# Tuning a minibinder against a cupin domain

A proline in a loop of the target, a cupin type-2 domain-containing protein, sits against successive turns of one binder helix. The binder is a helical protein of 93 residues, and its C-terminal tail reaches across to the target's strands.

Target sequence: MIVKKVAEEPLYENPHGVEAVNLYSHPNAVIIRLTLKPGESLRRHETPTDVAFYVLEGKGVVLIGDEKKEVEKDTLIESPADIVHCWYNESNEILRVLVIKAPKPTKPSNFLEPRKQ

Starting binder: SEYRRLARADLTKNRRQILYVMFAAPEDFIRVFEERGEDAAIAHFAERQGFSAADVRSLARDLEGLGISLSEFVARLERFSEEYRREHAGLDV

Structure prediction before any mutation:
């Protein structure tokens, strides 16, 4: 039996500037826990595999392609491969999201310029 | 390695984010630097990536404090980006 506690796993520095912990890495899947403090966001990016997001705590705004929605705890969001996505924590509380990539990507995500509004 | 020294450097959160955006998406910064020089590259990167030019200049000063000029950093940035991508393949957010 392999058991991992998030508090015991190393943090990874990343272009988003948010807390990220890799929990699982296997050819069939990667699992990452993100924590976004109030006002933090993920930069626009594309992932080369299908991704599922699951909100563990709080609420956030997710953008996938041209679709934007506020989502809350116990919500799953599907994000297809090669479509732009990002997250915003516009709340006053911590947002935690489980990121599931299936299968494990063989190349890194493609980071895009911030969208001008 | 020099990449690891930069990756472990004690930077503010803002400047560390700028550094990692340069690692993840180096091409435009390198191109503008080579074509139009340092000030143009800083201004272009800050505008396109949503940072202040002052904060990008602060990273350049941090790099000098670590013993690497911005010109030297740009000359090696493709290799830094390759090392970043190798370490983060499949594990990035």

All structures and effects here come from computation, with nothing measured at the bench. Each variant is made from, and compared with, the parent sequence, meaning the best design so far. Substitutions carry forward only when the predicted effect is positive.

## 1. K13I+G90A+L91M

Binder K13, in helix 2, forms a salt bridge with target E40. In the tail, G90 grazes the target around V30 and K101, and L91 rests on target N22. The predicted effect is strongly negative, with no reliable binding pose. Losing the charge pair may contribute, but the three substitutions cannot be separated here.

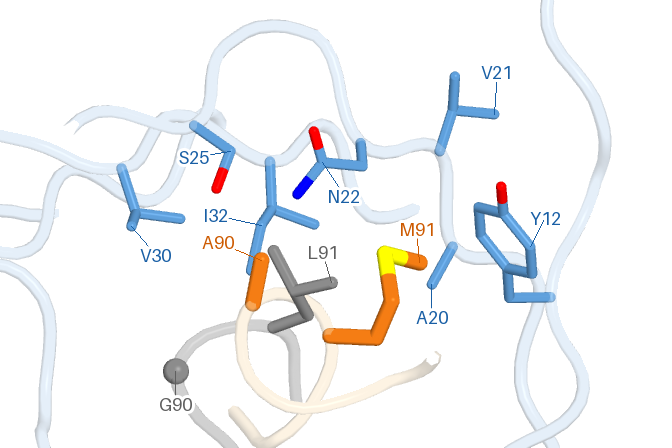
L91M and G90A, with old side chains in gray, new ones in orange, and target residues including Y12, N22 and V30 in blue. These views use one predicted model apiece and draw its polar contacts as dashes; the text goes by what most predictions agree on, which may be fewer bonds.

## 2. R85M

R85, in binder helix 6, lies against target P108. Methionine has a negative predicted effect, and the binder's placement becomes uncertain. The position may prefer a side chain with some polar character.

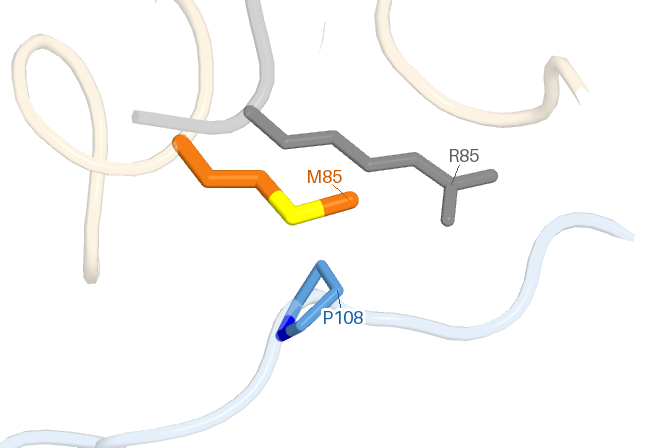
R85M beside target P108.

## 3. G90A

Binder G90 lightly brushes target V30, K101, K104, P105 and K107. For this substitution alone, the predicted effect is negative, with no dependable pose. The tail may need glycine's backbone freedom or lack room for a methyl group.

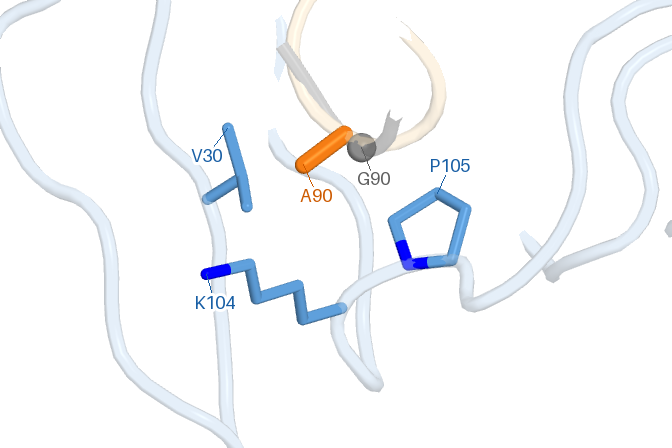
G90A with target V30, K104 and P105.

## 4. K13Y

Tyrosine replaces the binder lysine that pairs with target E40. The predicted effect is strongly negative, leaving no trustworthy complex. A neutral ring cannot form the salt bridge, which suggests that the charge matters.

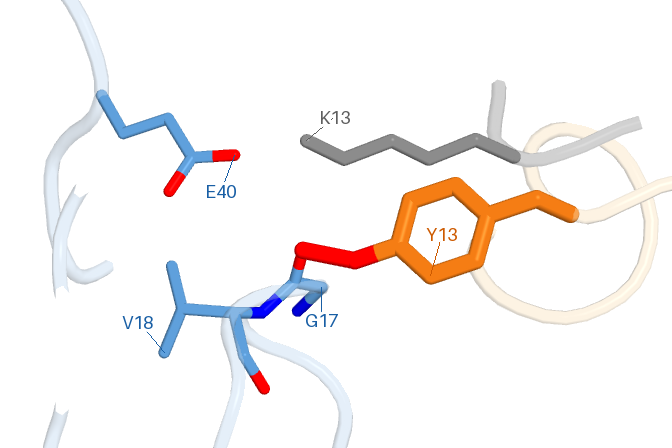
K13Y near target G17, V18 and E40.

## 5. V21W

V21, in binder helix 2, touches target P15 and R43. Tryptophan brings a negative predicted effect and an unresolved pose. Its rigid double ring is probably too bulky for this spot.

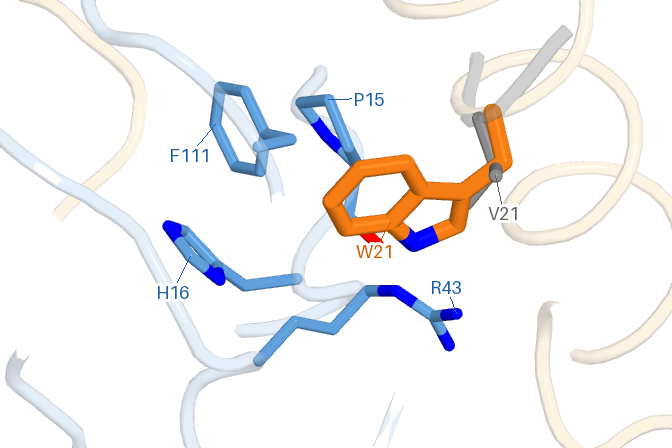
V21W laid onto the parent's pose, with target P15, H16, R43 and F111.

## 6. A24M

One turn along, binder A24 nestles against target P15 and F111. Here the predicted effect is strongly negative. No convincing pose emerges, perhaps because a longer side chain holds the helix away from those rings.

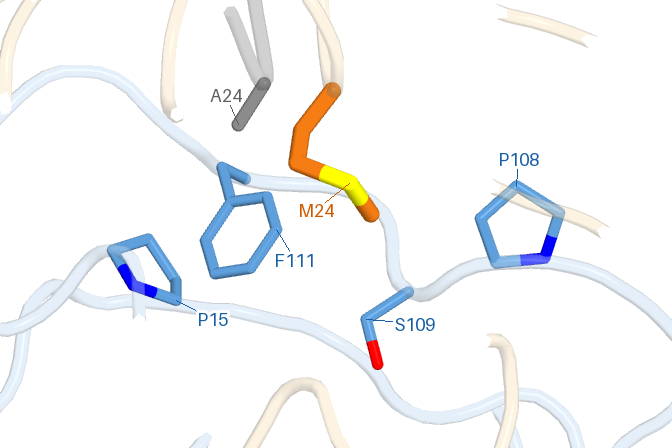
A24M among target P15, P108, S109 and F111.

## 7. R16L

R16, also in binder helix 2, leans on target E13. The predicted effect of leucine is negative, and the binding arrangement is unclear. A positive side chain plausibly suits the acidic neighbor better than a hydrocarbon does.

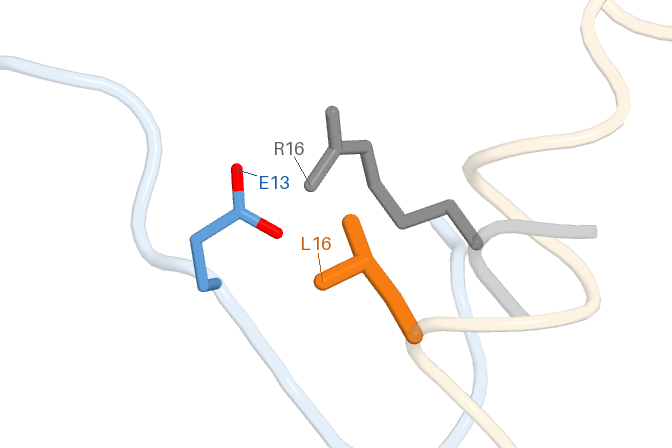
R16L beside target E13.

## 8. A89L

A89, at the start of the binder's tail, hardly reaches target K104 and P105. The predicted effect is positive, so A89L joins the parent sequence.

Leucine settles against target T106, K107 and P108, and binder G90 gains a backbone hydrogen bond to target K101, although binder Y84 leaves target P15. The larger side chain likely anchors the tail by covering surface that alanine cannot reach.

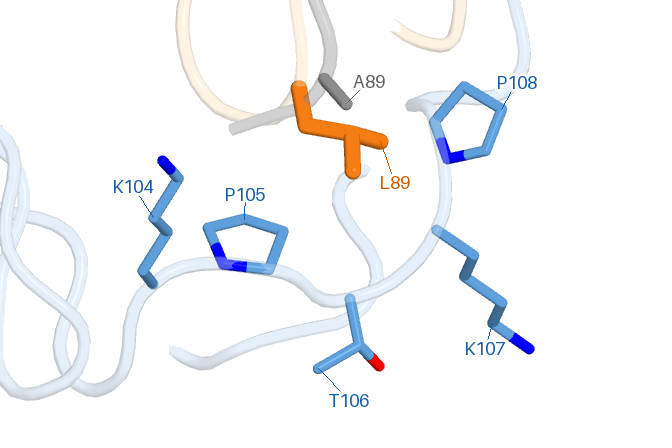
A89L along the target loop from K104 to P108.

## 9. K13E+Y20T+R85V

Binder K13 pairs with target E40 while lying near the like-charged target K37. Binder Y20 covers target E13, N14 and P15, and R85 meets target P108. Together the substitutions have a strongly negative predicted effect, with no reliable pose. Glutamate would face another acid and threonine would cover less of the loop, though the blame cannot be divided.

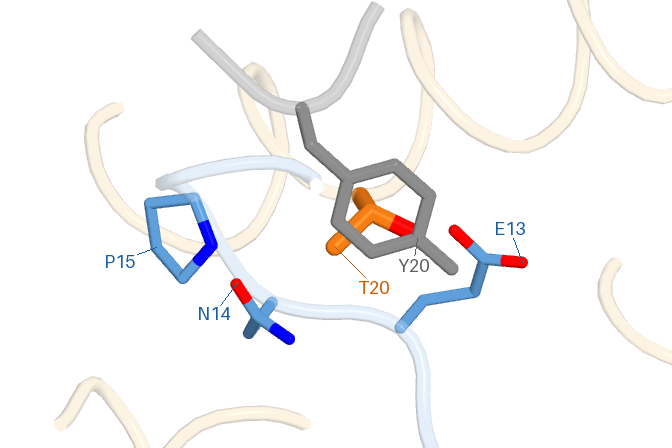
Y20T with target E13, N14 and P15.

## 10. V21M

Methionine replaces the binder valine touching target P15 and R43. The predicted effect is about neutral, and the parent keeps valine.

M21 retains both contacts and adds target F111, so a flexible chain seems to fit where tryptophan does not. Elsewhere in the binder, gains at Y84 and H88 may offset losses at L89 and D92.

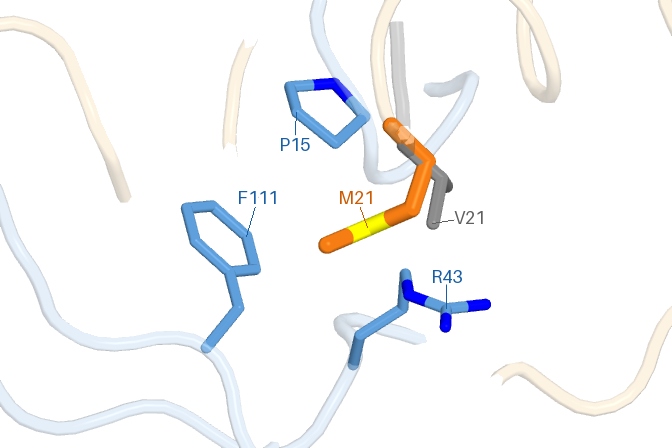
V21M with target P15, R43 and F111.

## 11. S58A+R85H

S58, in binder helix 5, has no consistent target contact, while R85 rests on target P108. The pair has a positive predicted effect, and both enter the parent sequence.

H85 stays on target P108, and binder Y84 returns to target P15. Binder H88 now touches target Y12 and hydrogen-bonds to the backbone of target E13. A compact polar ring may seat helix 6 better, but S58A could also contribute.

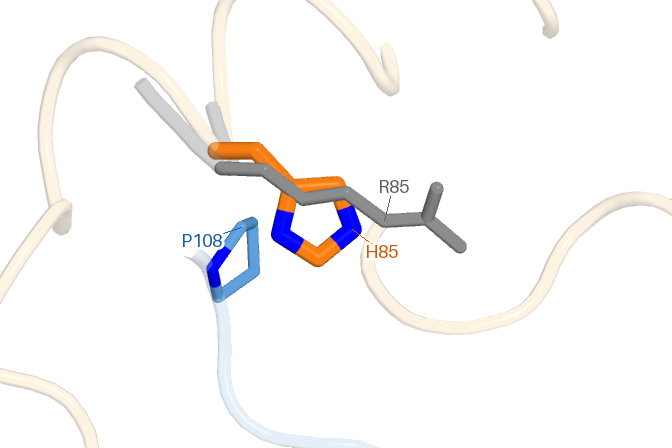
R85H beside target P108.

## 12. R48K+L89A+L91F

R48, in binder helix 4, forms a salt bridge with target E113. L89 lies along target T106 to P108, and L91 contacts target Y12 and N22. The predicted effect is negative.

K48 preserves the bridge and F91 presses against target Y12, N22 and I32, but A89 only skims target K104. Undoing the helpful leucine at 89 is a likely cause, though it is not isolated here.

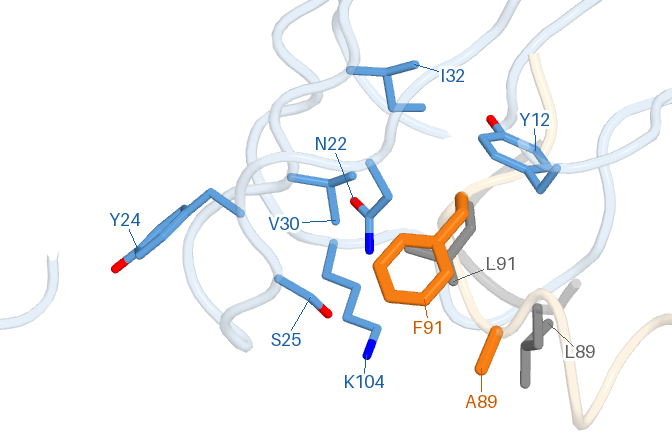
L91F and L89A with target residues including Y12, N22, I32 and K104.

## 13. A25M+F51I+V93R

In the binder's loops, A25 grazes target F111 and F51 meets target R43. The terminal V93 tucks against target H16, I32 and L34. This combination has a strongly negative predicted effect and no credible pose. Placing a long, charged arginine in valine's largely nonpolar niche is one possible explanation.

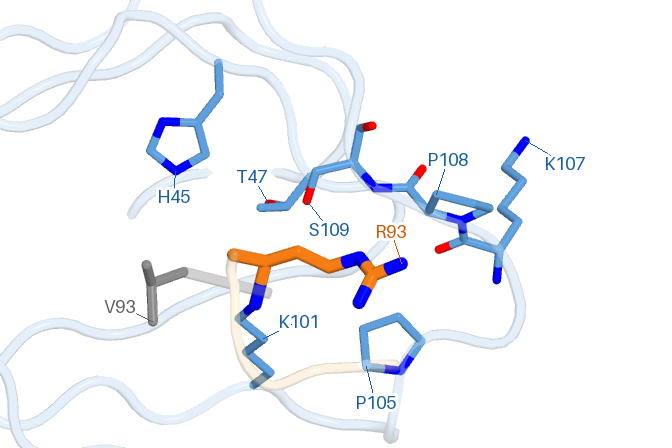
V93R with target residues including H45, T47 and K101.

## 14. L89Y+G90N+D92H

In the binder's tail, L89 covers target T106 to P108, G90 passes close to target V30 and K101, and D92 hydrogen-bonds to target K101 and S109. The predicted effect is strongly negative, and the complex cannot be placed reliably. Three larger side chains may crowd the tail, which also loses a negative charge.

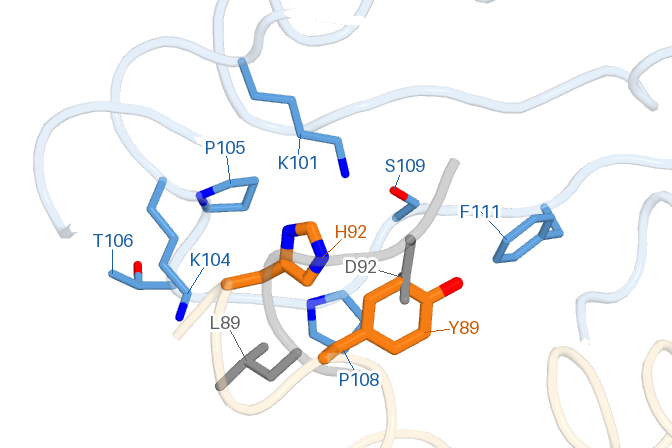
D92H and L89Y laid onto the parent's pose, near target K101, P108, S109 and F111.

## 15. Y3F+R16K+S69P

Binder Y3, in helix 1, and S69, in a loop, make no lasting contact with the target, whereas R16 touches target E13. The predicted effect is positive, and all three carry forward.

K16 adds a salt bridge to target E13. That is the visible gain, although the other substitutions might help through the binder's fold.

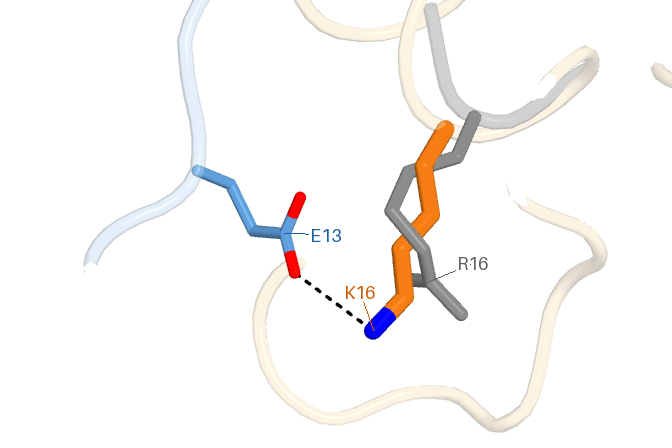
R16K beside target E13.

## 16. E27G+R79E+H88Y

Binder E27, in a loop, and R79, in helix 6, lack regular target partners. H88 touches target Y12 and hydrogen-bonds to the backbone of target E13. With a positive predicted effect, this variant becomes the parent sequence.

Y88 keeps the packing but drops the hydrogen bond. Binder D92 gains a backbone hydrogen bond to target S109, and binder D28 no longer sits close to target E113. Reduced repulsion may help, but no single substitution can take the credit.

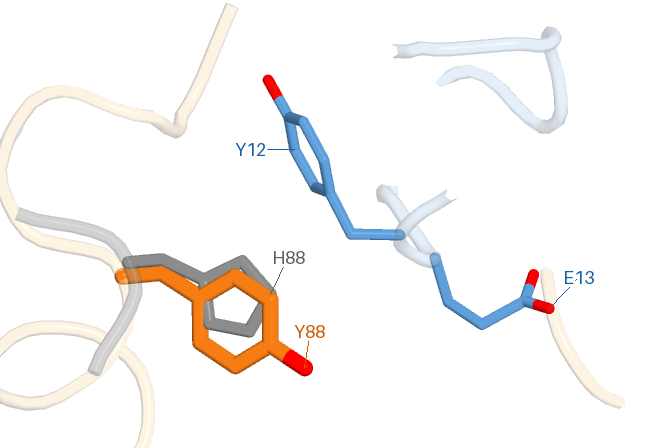
H88Y with target Y12 and E13.

## 17. L91V

Binder L91 lies against target Y12 and N22, with a backbone hydrogen bond to the tyrosine. Shortening it to valine has a positive predicted effect, and the substitution is kept.

V91 retains that bond and shifts its packing to target V30. Binder H85 reaches target F111 and V93 reaches target N14, while binder Y84 and D92 each lose a contact. The smaller residue may let the tail settle more snugly.

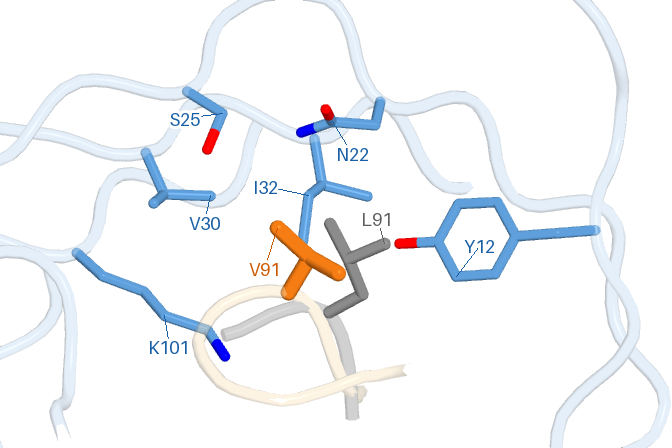
L91V among target Y12, N22, V30 and I32.

## 18. K13R+H85D+D92L

Binder K13 pairs with target E40, and H85 touches target P108 and F111. D92 forms a salt bridge with target K101 and hydrogen bonds with target S109. The predicted effect is strongly negative.

R13 keeps its bridge and D85 still meets target P108. L92 finds new packing but gives up aspartate's polar side-chain contacts, and binder G90 and V91 lose their backbone hydrogen bonds. A disrupted tail network is the likeliest explanation, though D92L is not tested alone.

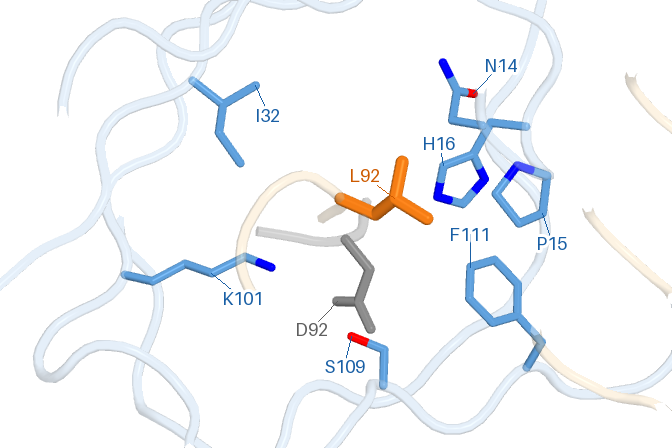
D92L with target residues including N14, P15, K101, S109 and F111.

## What this target wants

Variant 17 is the best design overall, with a strongly positive predicted effect relative to the start. It carries Y3F+R16K+E27G+S58A+S69P+R79E+R85H+H88Y+A89L+L91V.

Final binder: SEFRRLARADLTKNRKQILYVMFAAPGDFIRVFEERGEDAAIAHFAERQGFSAADVRALARDLEGLGIPLSEFVARLEEFSEEYHREYLGVDV

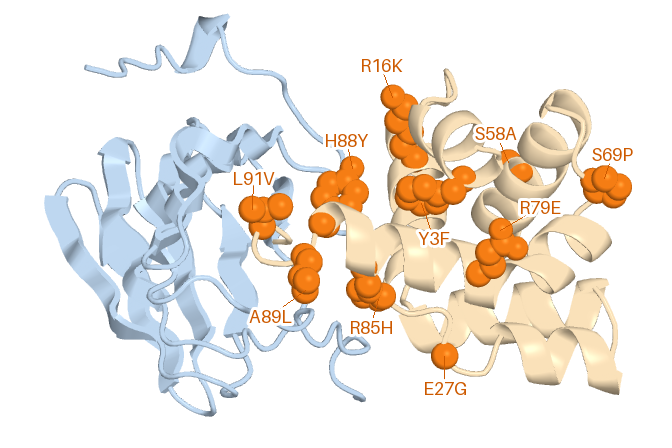
The final complex, with the target in pale blue, the binder in pale orange and side chains that differ from the start as orange spheres.

On binder helix 2, the predictions favor lysines at 13 and 16, facing target E40 and E13. Binder Q17, Y20, V21 and A24 surround target P15, with a small residue preferred at 24 and valine or methionine accepted at 21. Binder R48 pairs with target E113, while Q49 and F51 hold target R43.

Near the binder's C-terminus, the favored design sets H85 on target P108 and F111, and Y88 on target Y12, though both arrived alongside other substitutions. The tail is predicted to do best with leucine at 89, glycine at 90, compact valines at 91 and 93, and aspartate at 92 to engage target K101 and S109.

The predictions argue against removing the positive charge at binder positions 13 or 16, putting tryptophan at 21 or methionine at 85, and enlarging 24 or 90. Replacing D92 or V93 also looks risky, although that evidence comes only from combined substitutions.